# A helical minibinder against a Pseudomonas PemK/MazF toxin

The starting design is a 69-residue, four-helix minibinder that lays its third helix across a type II toxin-antitoxin system PemK/MazF family toxin from Pseudomonas.

Target sequence: MKKLTTAVDVGQLKQGDIIKLDLDPTVGHEQQDFRPCVVLSVAPWNKAIRGFAFVVPLTNKAHPNPNAEYPALNAEQTDCGIQGTALLDQIRSLDAIGRNGRLVGCVTDQQFIDDLRMAICLIMGVDKSFFAGEES

Starting design: QSFKEKIREILLSFFDRIGLSEEDAEELYEYVVEEIDEDPERGRELVMILLQLMYLFLEDPEFREKLRQ

Backbone model:
Amino acid sequence: MKKLTTAVDVGQLKQGDIIKLDLDPTVGHEQQDFRPCVVLSVAPWNKAIRGFAFVVPLTNKAHPNPNAEYPALNAEQTDCGIQGTALLDQIRSLDAIGRNGRLVGCVTDQQFIDDLRMAICLIMGVDKSFFAGEES
Amino acid sequence: QSFKEKIREILLSFFDRIGLSEEDAEELYEYVVEEIDEDPERGRELVMILLQLMYLFLEDPEFREKLRQ
């Protein structure tokens, strides 16, 4: 794992990278909720925003409001053995440095990234009608 | 105004609003245009996601606190 200590480190992240972050609002040395997340924001965004990246948390636990439509990452779709269900209702822009961010690896199967992007668009209600006036 | 021109205007406005450079906005715009040219459907999905991320980013208390510094 590589510790993310500078804005340059965060700016080198790309969509599909897997990082571990402290996700609780209250942080201490004994804090144990250090969870894998998939980076959603693309590399030019990460470079420009200097230390912030959009992430989707992964969980192996049953969600209180489960949705079978959330993409599930399998270990073989990564270079690092991480797995879990992408919690699309918990997408956040996070200060990766301030949350003790560590680069673990990346998603290697583009199909998961494509499924993730499609699922986000469906959940957020964004569709092609959003652009209907752009062609006039 | 073409679709690409509107995207550029949105990205420039967003970066200006949060105090980031026009150069960085144009770099992101070029990435988006390349994605659109490679695969229009995937490019439109990227644009939709970016619009939502911009909205969420502006409402993020963690970012607002950092921006004040």
């Amino acid at each position: 794992m590589k510790k993310l200590t500078t804005a340059v480190d965060v700016g080198q992240l790309k969509q599909g990278d897997i990082i571990k972050l402290d996700l609780d609002p209250t942080v201490g040395h004994e804090q144990q909720d250090f969870r894998p997340c998939v980076v959603l924001s693309v590399a030019p965004w990460n470079k420009a925003i200097r230390g912030f990246a959009f992430v989707v948390p992964l969980t192996n636990k049953a969600h209180p409001n489960p949705n079978a439509e959330y993409p599930a990452l399998n270990a073989e779709q990564t270079d690092c053995g991480i797995q879990g269900t992408a919690l699309l209702d918990q997408i956040r822009s996070l200060d990766a440095i301030g949350r003790n961010g560590r680069l673990v690896g990346c998603v290697t199967d583009q199909q998961f990234i494509d499924d993730l992007r499609m699922a986000i668009c469906l959940i957020m209600g964004v569709d092609k009608s959003f652009f209907a006036g752009e062609e006039s | 105004q073409s679709f690409k021109e509107k995207i550029r205007e949105i990205l420039l406005s967003f970066f200006d609003r949060i105090g980031l450079s026009e150069e960085d906005a144009e770099e992101l715009y070029e990435y988006v245009v390349e994605e659109i040219d490679e695969d229009p459907e995937r490019g439109r999905e990227l644009v939709m996601i970016l619009l939502q991320l911009m909205y969420l980013f502006l409402e993020d208390p963690e970012f607002r606190e950092k921006l004040r510094q």

Helix 3 spans the target's W45, F54, C121 and F131, while helices 2 and 4 add salt bridges. All structures and binding changes here are computed from predicted interfaces, not measured. Mutations and numbered positions always belong to the binder.

## Helix 3 and its neighbouring helices

The first variant changes E to S at position 35, which pairs with target R117, and M to V at position 48, which touches target V126 and F131. In this binder, the pair reduces predicted binding. No reliable pose emerges; the missing salt bridge may contribute.

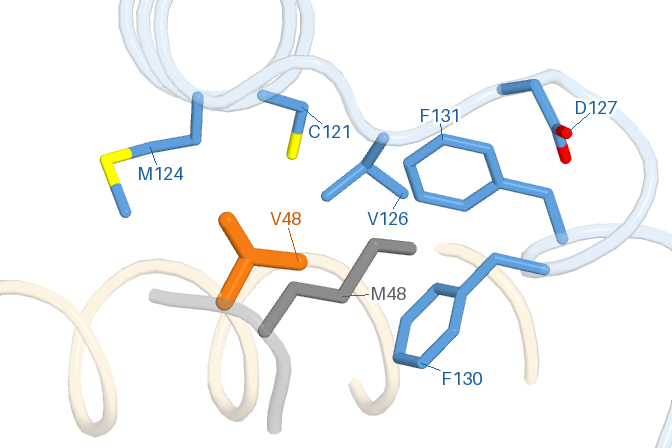
M to V at position 48 near target V126 and F131, with the old side chain gray, the new one orange and target residues blue. In every panel, a dashed line is a polar contact in that particular model; some don't hold up in repeat predictions, and the text doesn't count them.

F to N at position 14 and L to V at position 51 replace residues resting on target W45 and on target F130 and F131, respectively. With both, modelled association seems to deteriorate sharply. Placement becomes uncertain, perhaps because these aromatic rings lose nonpolar cover.

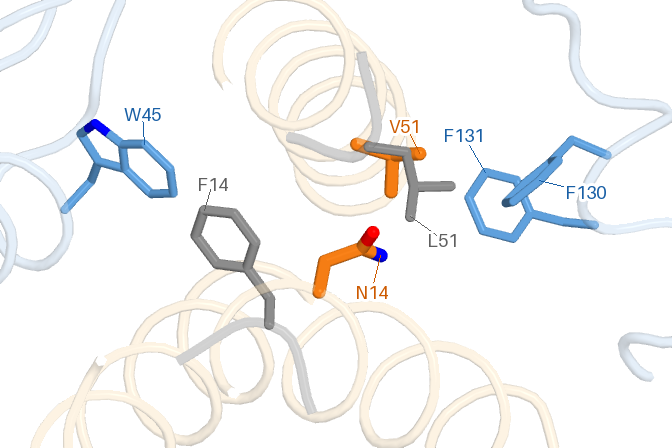
L to V at position 51 and F to N at position 14, near target W45, F130 and F131.

Next come L to G at position 28, beside target P44, and F to R at position 57, among target W45, I49, F52 and F54. Predicted affinity turns out much lower, with no dependable pose. Glycine may loosen helix 2, and arginine may bury a charge.

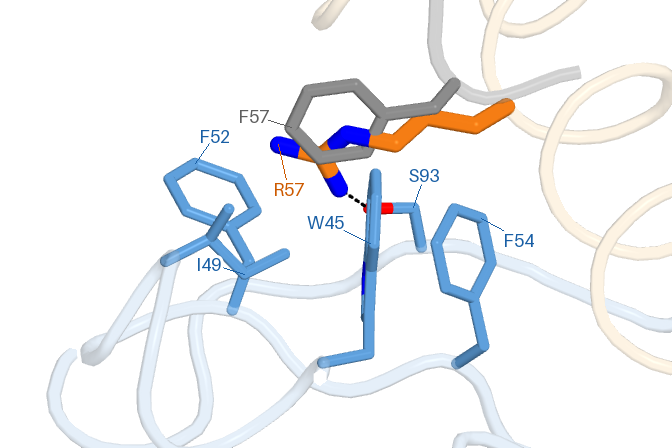
F to R at position 57, near target W45, F52 and F54.

The same residues now change differently: L to I at position 28 and F to Q at position 57. These mutations do not appreciably alter predicted binding. Isoleucine touches target P44 and W45, while glutamine keeps target F54 and hydrogen-bonds to S93, possibly offsetting lost packing. Neither is kept.

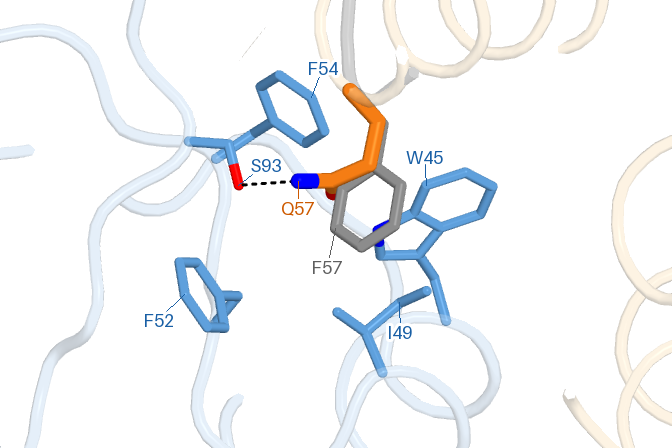
F to Q at position 57, near target F54 and S93.

One variant combines F to I at position 15, E to I at position 45, F to M at position 57 and K to Y at position 66. The originals meet, respectively, the target's A48, C121, W45 cluster, and F52 and D95. Modelled association seems to deteriorate. Without a trustworthy pose, the cause is unresolved.

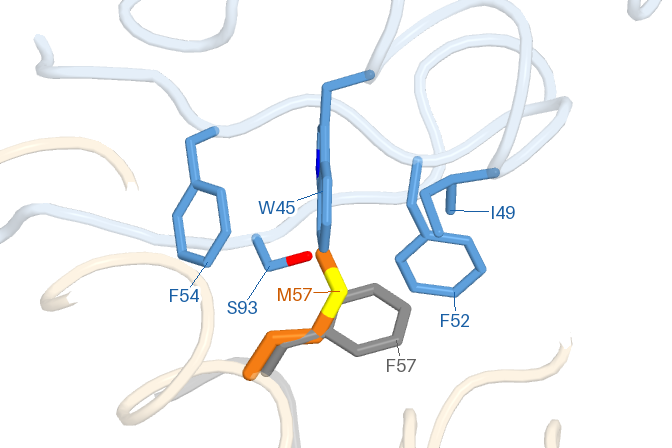
F to M at position 57, near target W45 and F52.

M to V at position 48, facing target V126 and F131, returns with L to V at position 56, facing target F54. Predicted affinity turns out about unchanged, and neither is kept. Those contacts persist, and binder V48 adds target C121, M124 and F130, suggesting smaller nonpolar residues can fit.

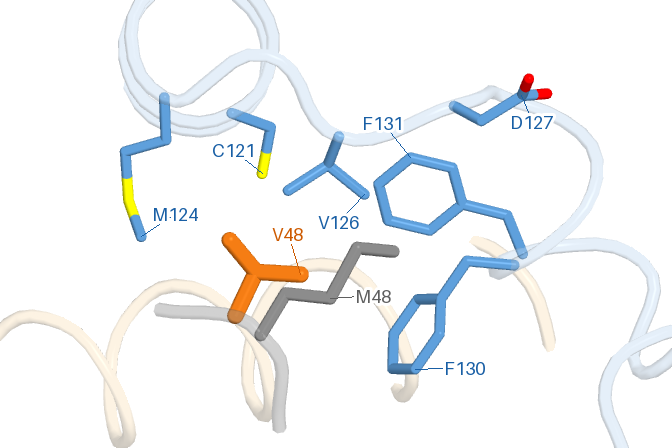
M to V at position 48, near target C121, M124 and F131.

L to A at position 28 and M to R at position 48 accompany I to V at position 49 and L to K at position 53. The originals cover target P44, V126, F131, R117, C121, W45 and F54. The set greatly reduces predicted binding. No clear pose results, plausibly because charges now face nonpolar surface.

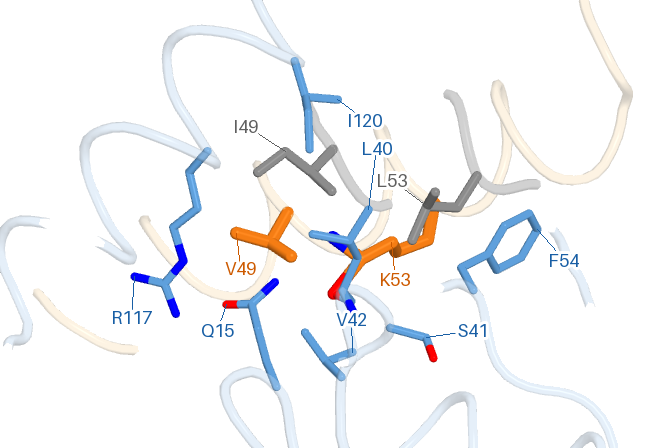
L to K at position 53 and I to V at position 49, near target F54 and R117.

F to M at position 15, against target A48, joins L to E at position 51, against target F130 and F131. Modelled association seems to deteriorate steeply. The binder has no settled placement; a carboxylate probably suits these rings poorly.

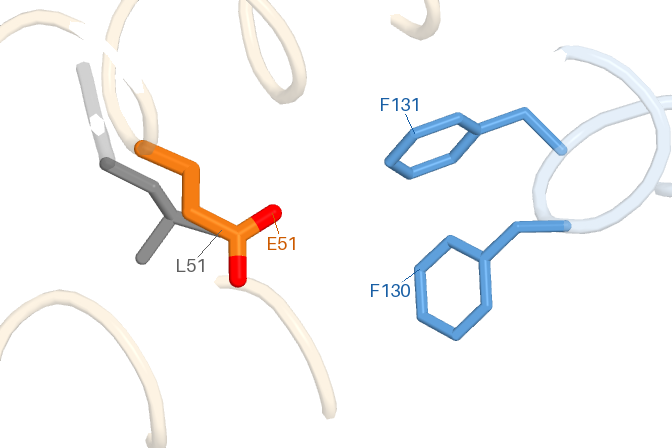
L to E at position 51, near target F130 and F131.

## The target's L40 and C121 patches

Still in the starting design, E to Q at position 45 and L to F at position 53 alter residues touching target C121 and target W45 and F54, respectively. Predicted affinity turns out higher, making this the working design. Glutamine stays on C121, while phenylalanine adds target L40 and S41. Fuller packing is a likely reason, though the removed charge may also matter.

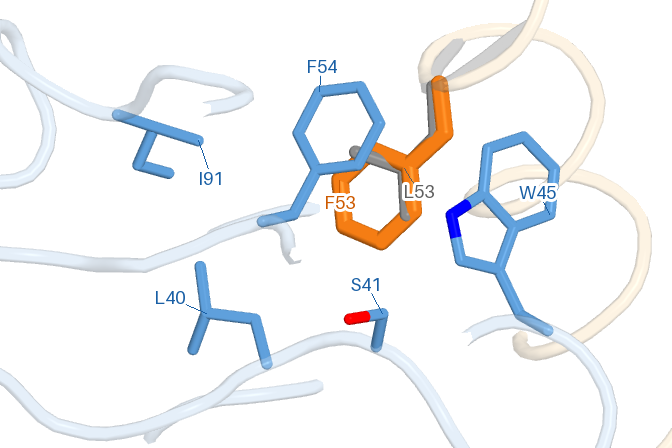
L to F at position 53, near target L40, S41, W45 and F54.

M to V at position 48, now on target C121, V126 and F131, accompanies I to W at position 49, on target R117, I120 and C121. The pair reduces predicted binding. Tryptophan reaches target Q15, L40 and L116 and hydrogen-bonds to the R117 backbone, but valine keeps only C121. Binder F3 and L51 also lose target F131 and F130, so the bulky ring may shift the binder.

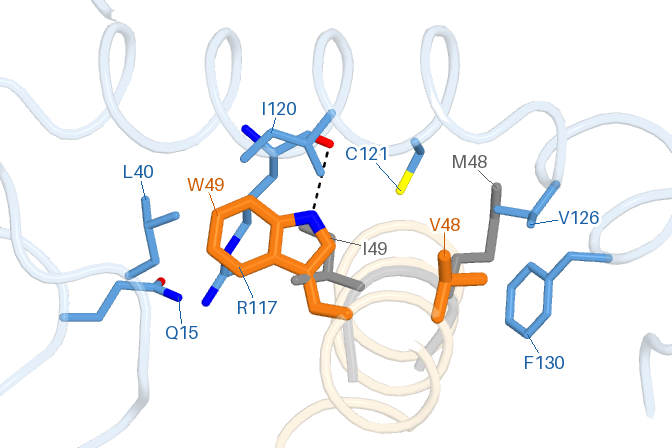
I to W at position 49 and M to V at position 48, near target R117 and C121.

I to E at position 10, beside target F130, comes with F to L at position 53, among target L40, S41, W45 and F54. Modelled association seems to weaken. Glutamate finds no lasting partner and leucine retains only F54, so lost packing at either site could be responsible.

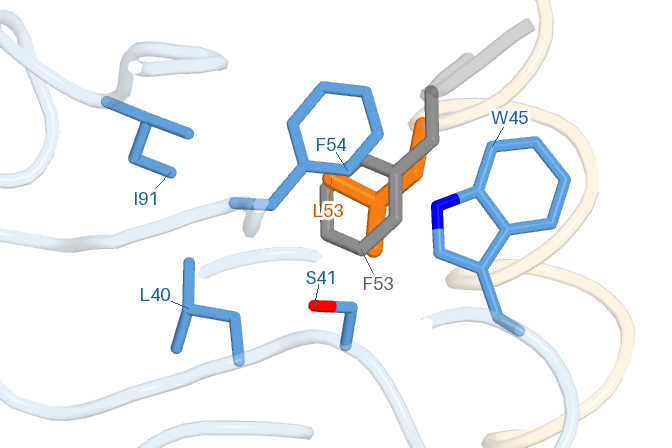
F to L at position 53, near target L40, W45 and F54.

K to R at position 6, by target F130 and E134, joins M to F at position 48, on target C121, V126 and F131. Computed affinity turns out higher, and both enter the working design. Arginine only grazes F130, whereas phenylalanine keeps methionine's partners and adds target G125. The ring may fit well over glycine, although its effect is not isolated.

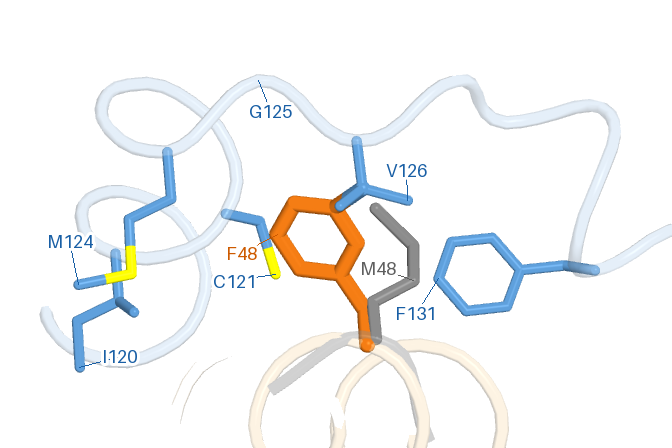
M to F at position 48, near target C121, G125 and F131.

## Helix 4 and the edges of the interface

L to F at position 46, which brushes target V42 and R117, accompanies F to M at position 63, on target F52. Together they reduce predicted binding. Phenylalanine rests on V42 and methionine adds target S93, but contacts with target F130, F131 and E134 drop away elsewhere, suggesting a shifted fit.

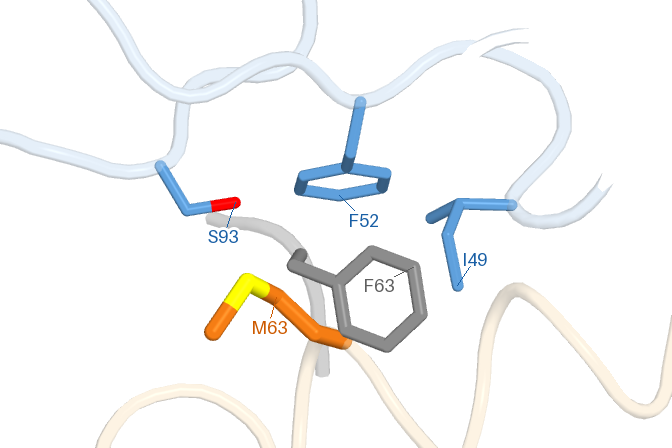
F to M at position 63, near target F52 and S93.

L to F at position 28 and F to I at position 48 come with F to Y at position 53 and E to M at position 62. The old residues' target partners include P44, G125, L40 and R99, respectively. Modelled association seems to deteriorate greatly. No convincing pose remains to separate altered packing from the lost R99 salt bridge.

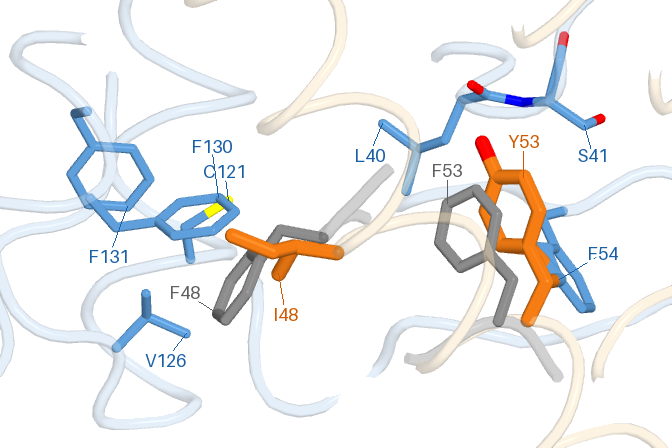
F to Y at position 53 and F to I at position 48, near target L40, F54 and C121.

L to Y at position 20, a loop residue on target I49, joins R to Y at position 42, salt-bridged to target D114 and close to R117. Predicted affinity turns out far lower. The tyrosines meet target A48, I49 and R117, which apparently cannot offset losing the salt bridge and more distant contacts with target F131 and E134.

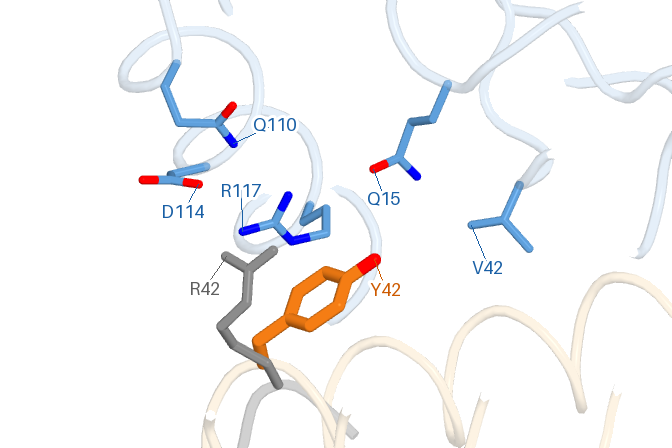
R to Y at position 42, near target D114 and R117.

Y to F at position 31 alters a ring on target V42 and P44, and L to M at position 46 a light contact with target V42 and R117. With them come L to M at position 56, on target F54, and F to Y at position 63, on target F52. The combination boosts predicted binding and becomes the working design. Binder F31 keeps its partners and M56 adds target I91, while binder M46 disengages and Y63 only skims F52. Methionine's reach to I91 may help, as may a new contact between binder E62 and target L94, but no single mutation can be credited.

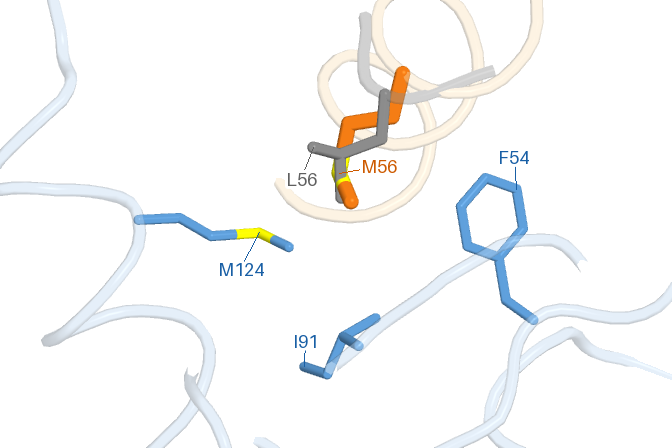
L to M at position 56, near target F54 and I91.

## The middle of helix 3

L to V at position 51, now without a steady target partner, accompanies F to Y at position 53, among target L40, S41, W45 and F54. Modelled association seems to deteriorate sharply. Valine remains unengaged, while tyrosine keeps the packing and hydrogen-bonds to the L40 and S41 backbone. These contacts do not explain the drop, though burying a hydroxyl or placing valine in a helix can be costly.

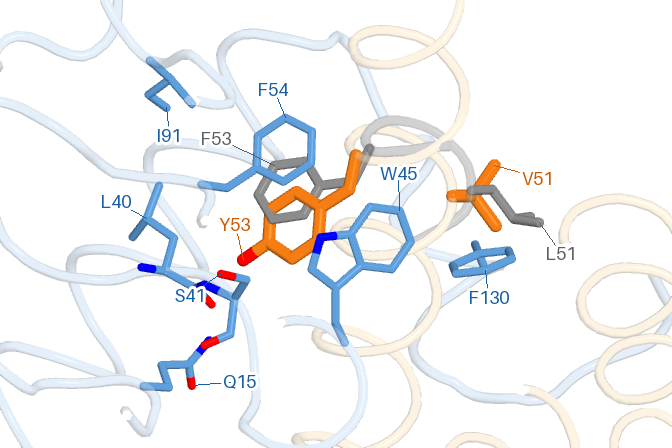
F to Y at position 53 and L to V at position 51, near target L40, S41 and F130.

Q to E at position 45, F to M at position 48, F to L at position 53 and M to L at position 56 restore starting residues along the target surface around C121, G125, L40 and I91. Predicted affinity turns out much lower. These positions lose target L40, I91, M124 and G125, suggesting that their packing matters collectively.

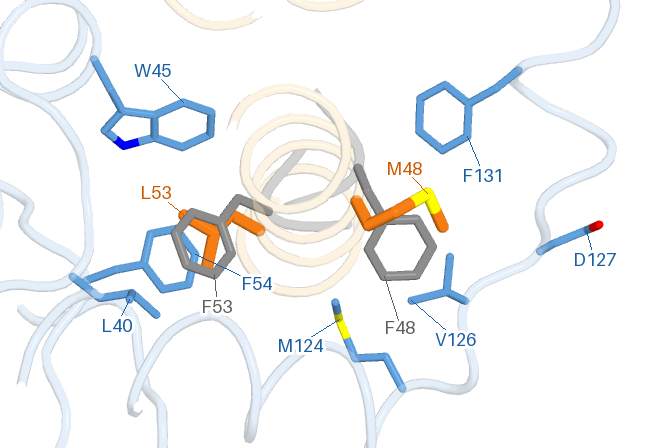
F to L at position 53 and F to M at position 48, near target L40, M124 and F131.

E to R at position 27 and E to K at position 62 reverse charges paired with target K47 and with target R92 and R99. Alongside, F to E at position 53 and F to Y at position 57 alter rings on target W45 and F54. The set greatly reduces predicted binding. The pose is uncertain; charge repulsion and a buried carboxylate are plausible causes.

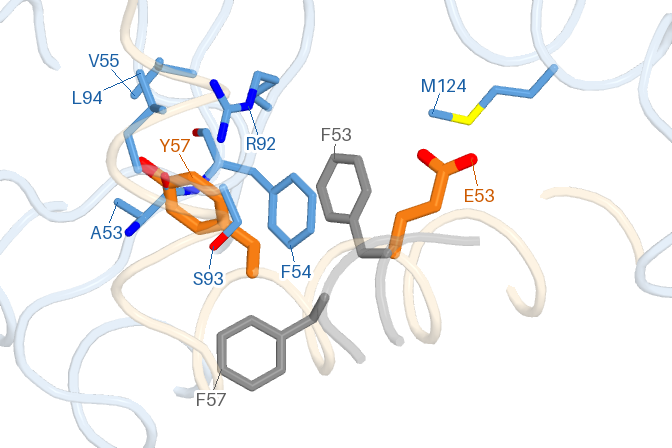
F to E at position 53 and F to Y at position 57, laid onto the working design's pose near target F54, R92 and S93.

## The whole interface

The best design overall carries R6, F31, Q45, M46, F48, F53, M56 and Y63. It has a confidently modelled interface and is predicted to bind far better than the start.

Final design: QSFKERIREILLSFFDRIGLSEEDAEELYEFVVEEIDEDPERGRQMVFILLQFMYMFLEDPEYREKLRQ

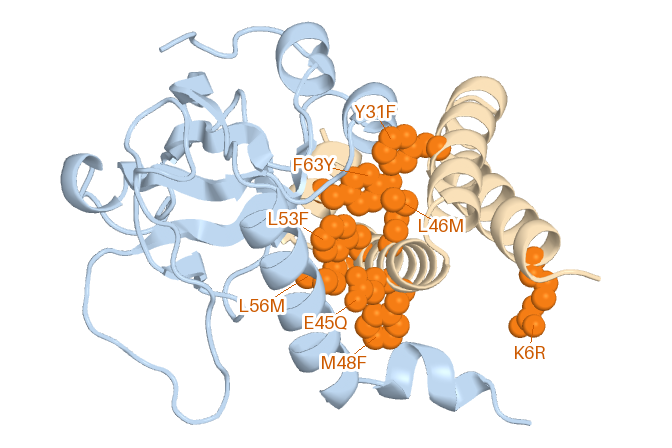
The final complex, with the target pale blue, the binder pale orange and side chains that differ from the start as orange spheres.

The predictions favor a largely nonpolar face on helix 3, although every variant changes several residues at once. Phenylalanine suits position 53, against target L40, S41, W45 and F54, and position 48, over target C121, M124 and G125. Methionine at 56 reaches target I91, and isoleucine at 49 covers target I120. Position 57 keeps phenylalanine, though glutamine is tolerated in one pairing.

Around this core, the favored design pairs binder D24, E27, D60 and E62 with target R50, K47, R92 and R99, and binder K66 with target D95. The predictions disfavor variants that reverse the charges at 27 and 62, put charge at 48, 51, 53 or 57, or carry tryptophan at 49 or tyrosine at 53, even where new hydrogen bonds form.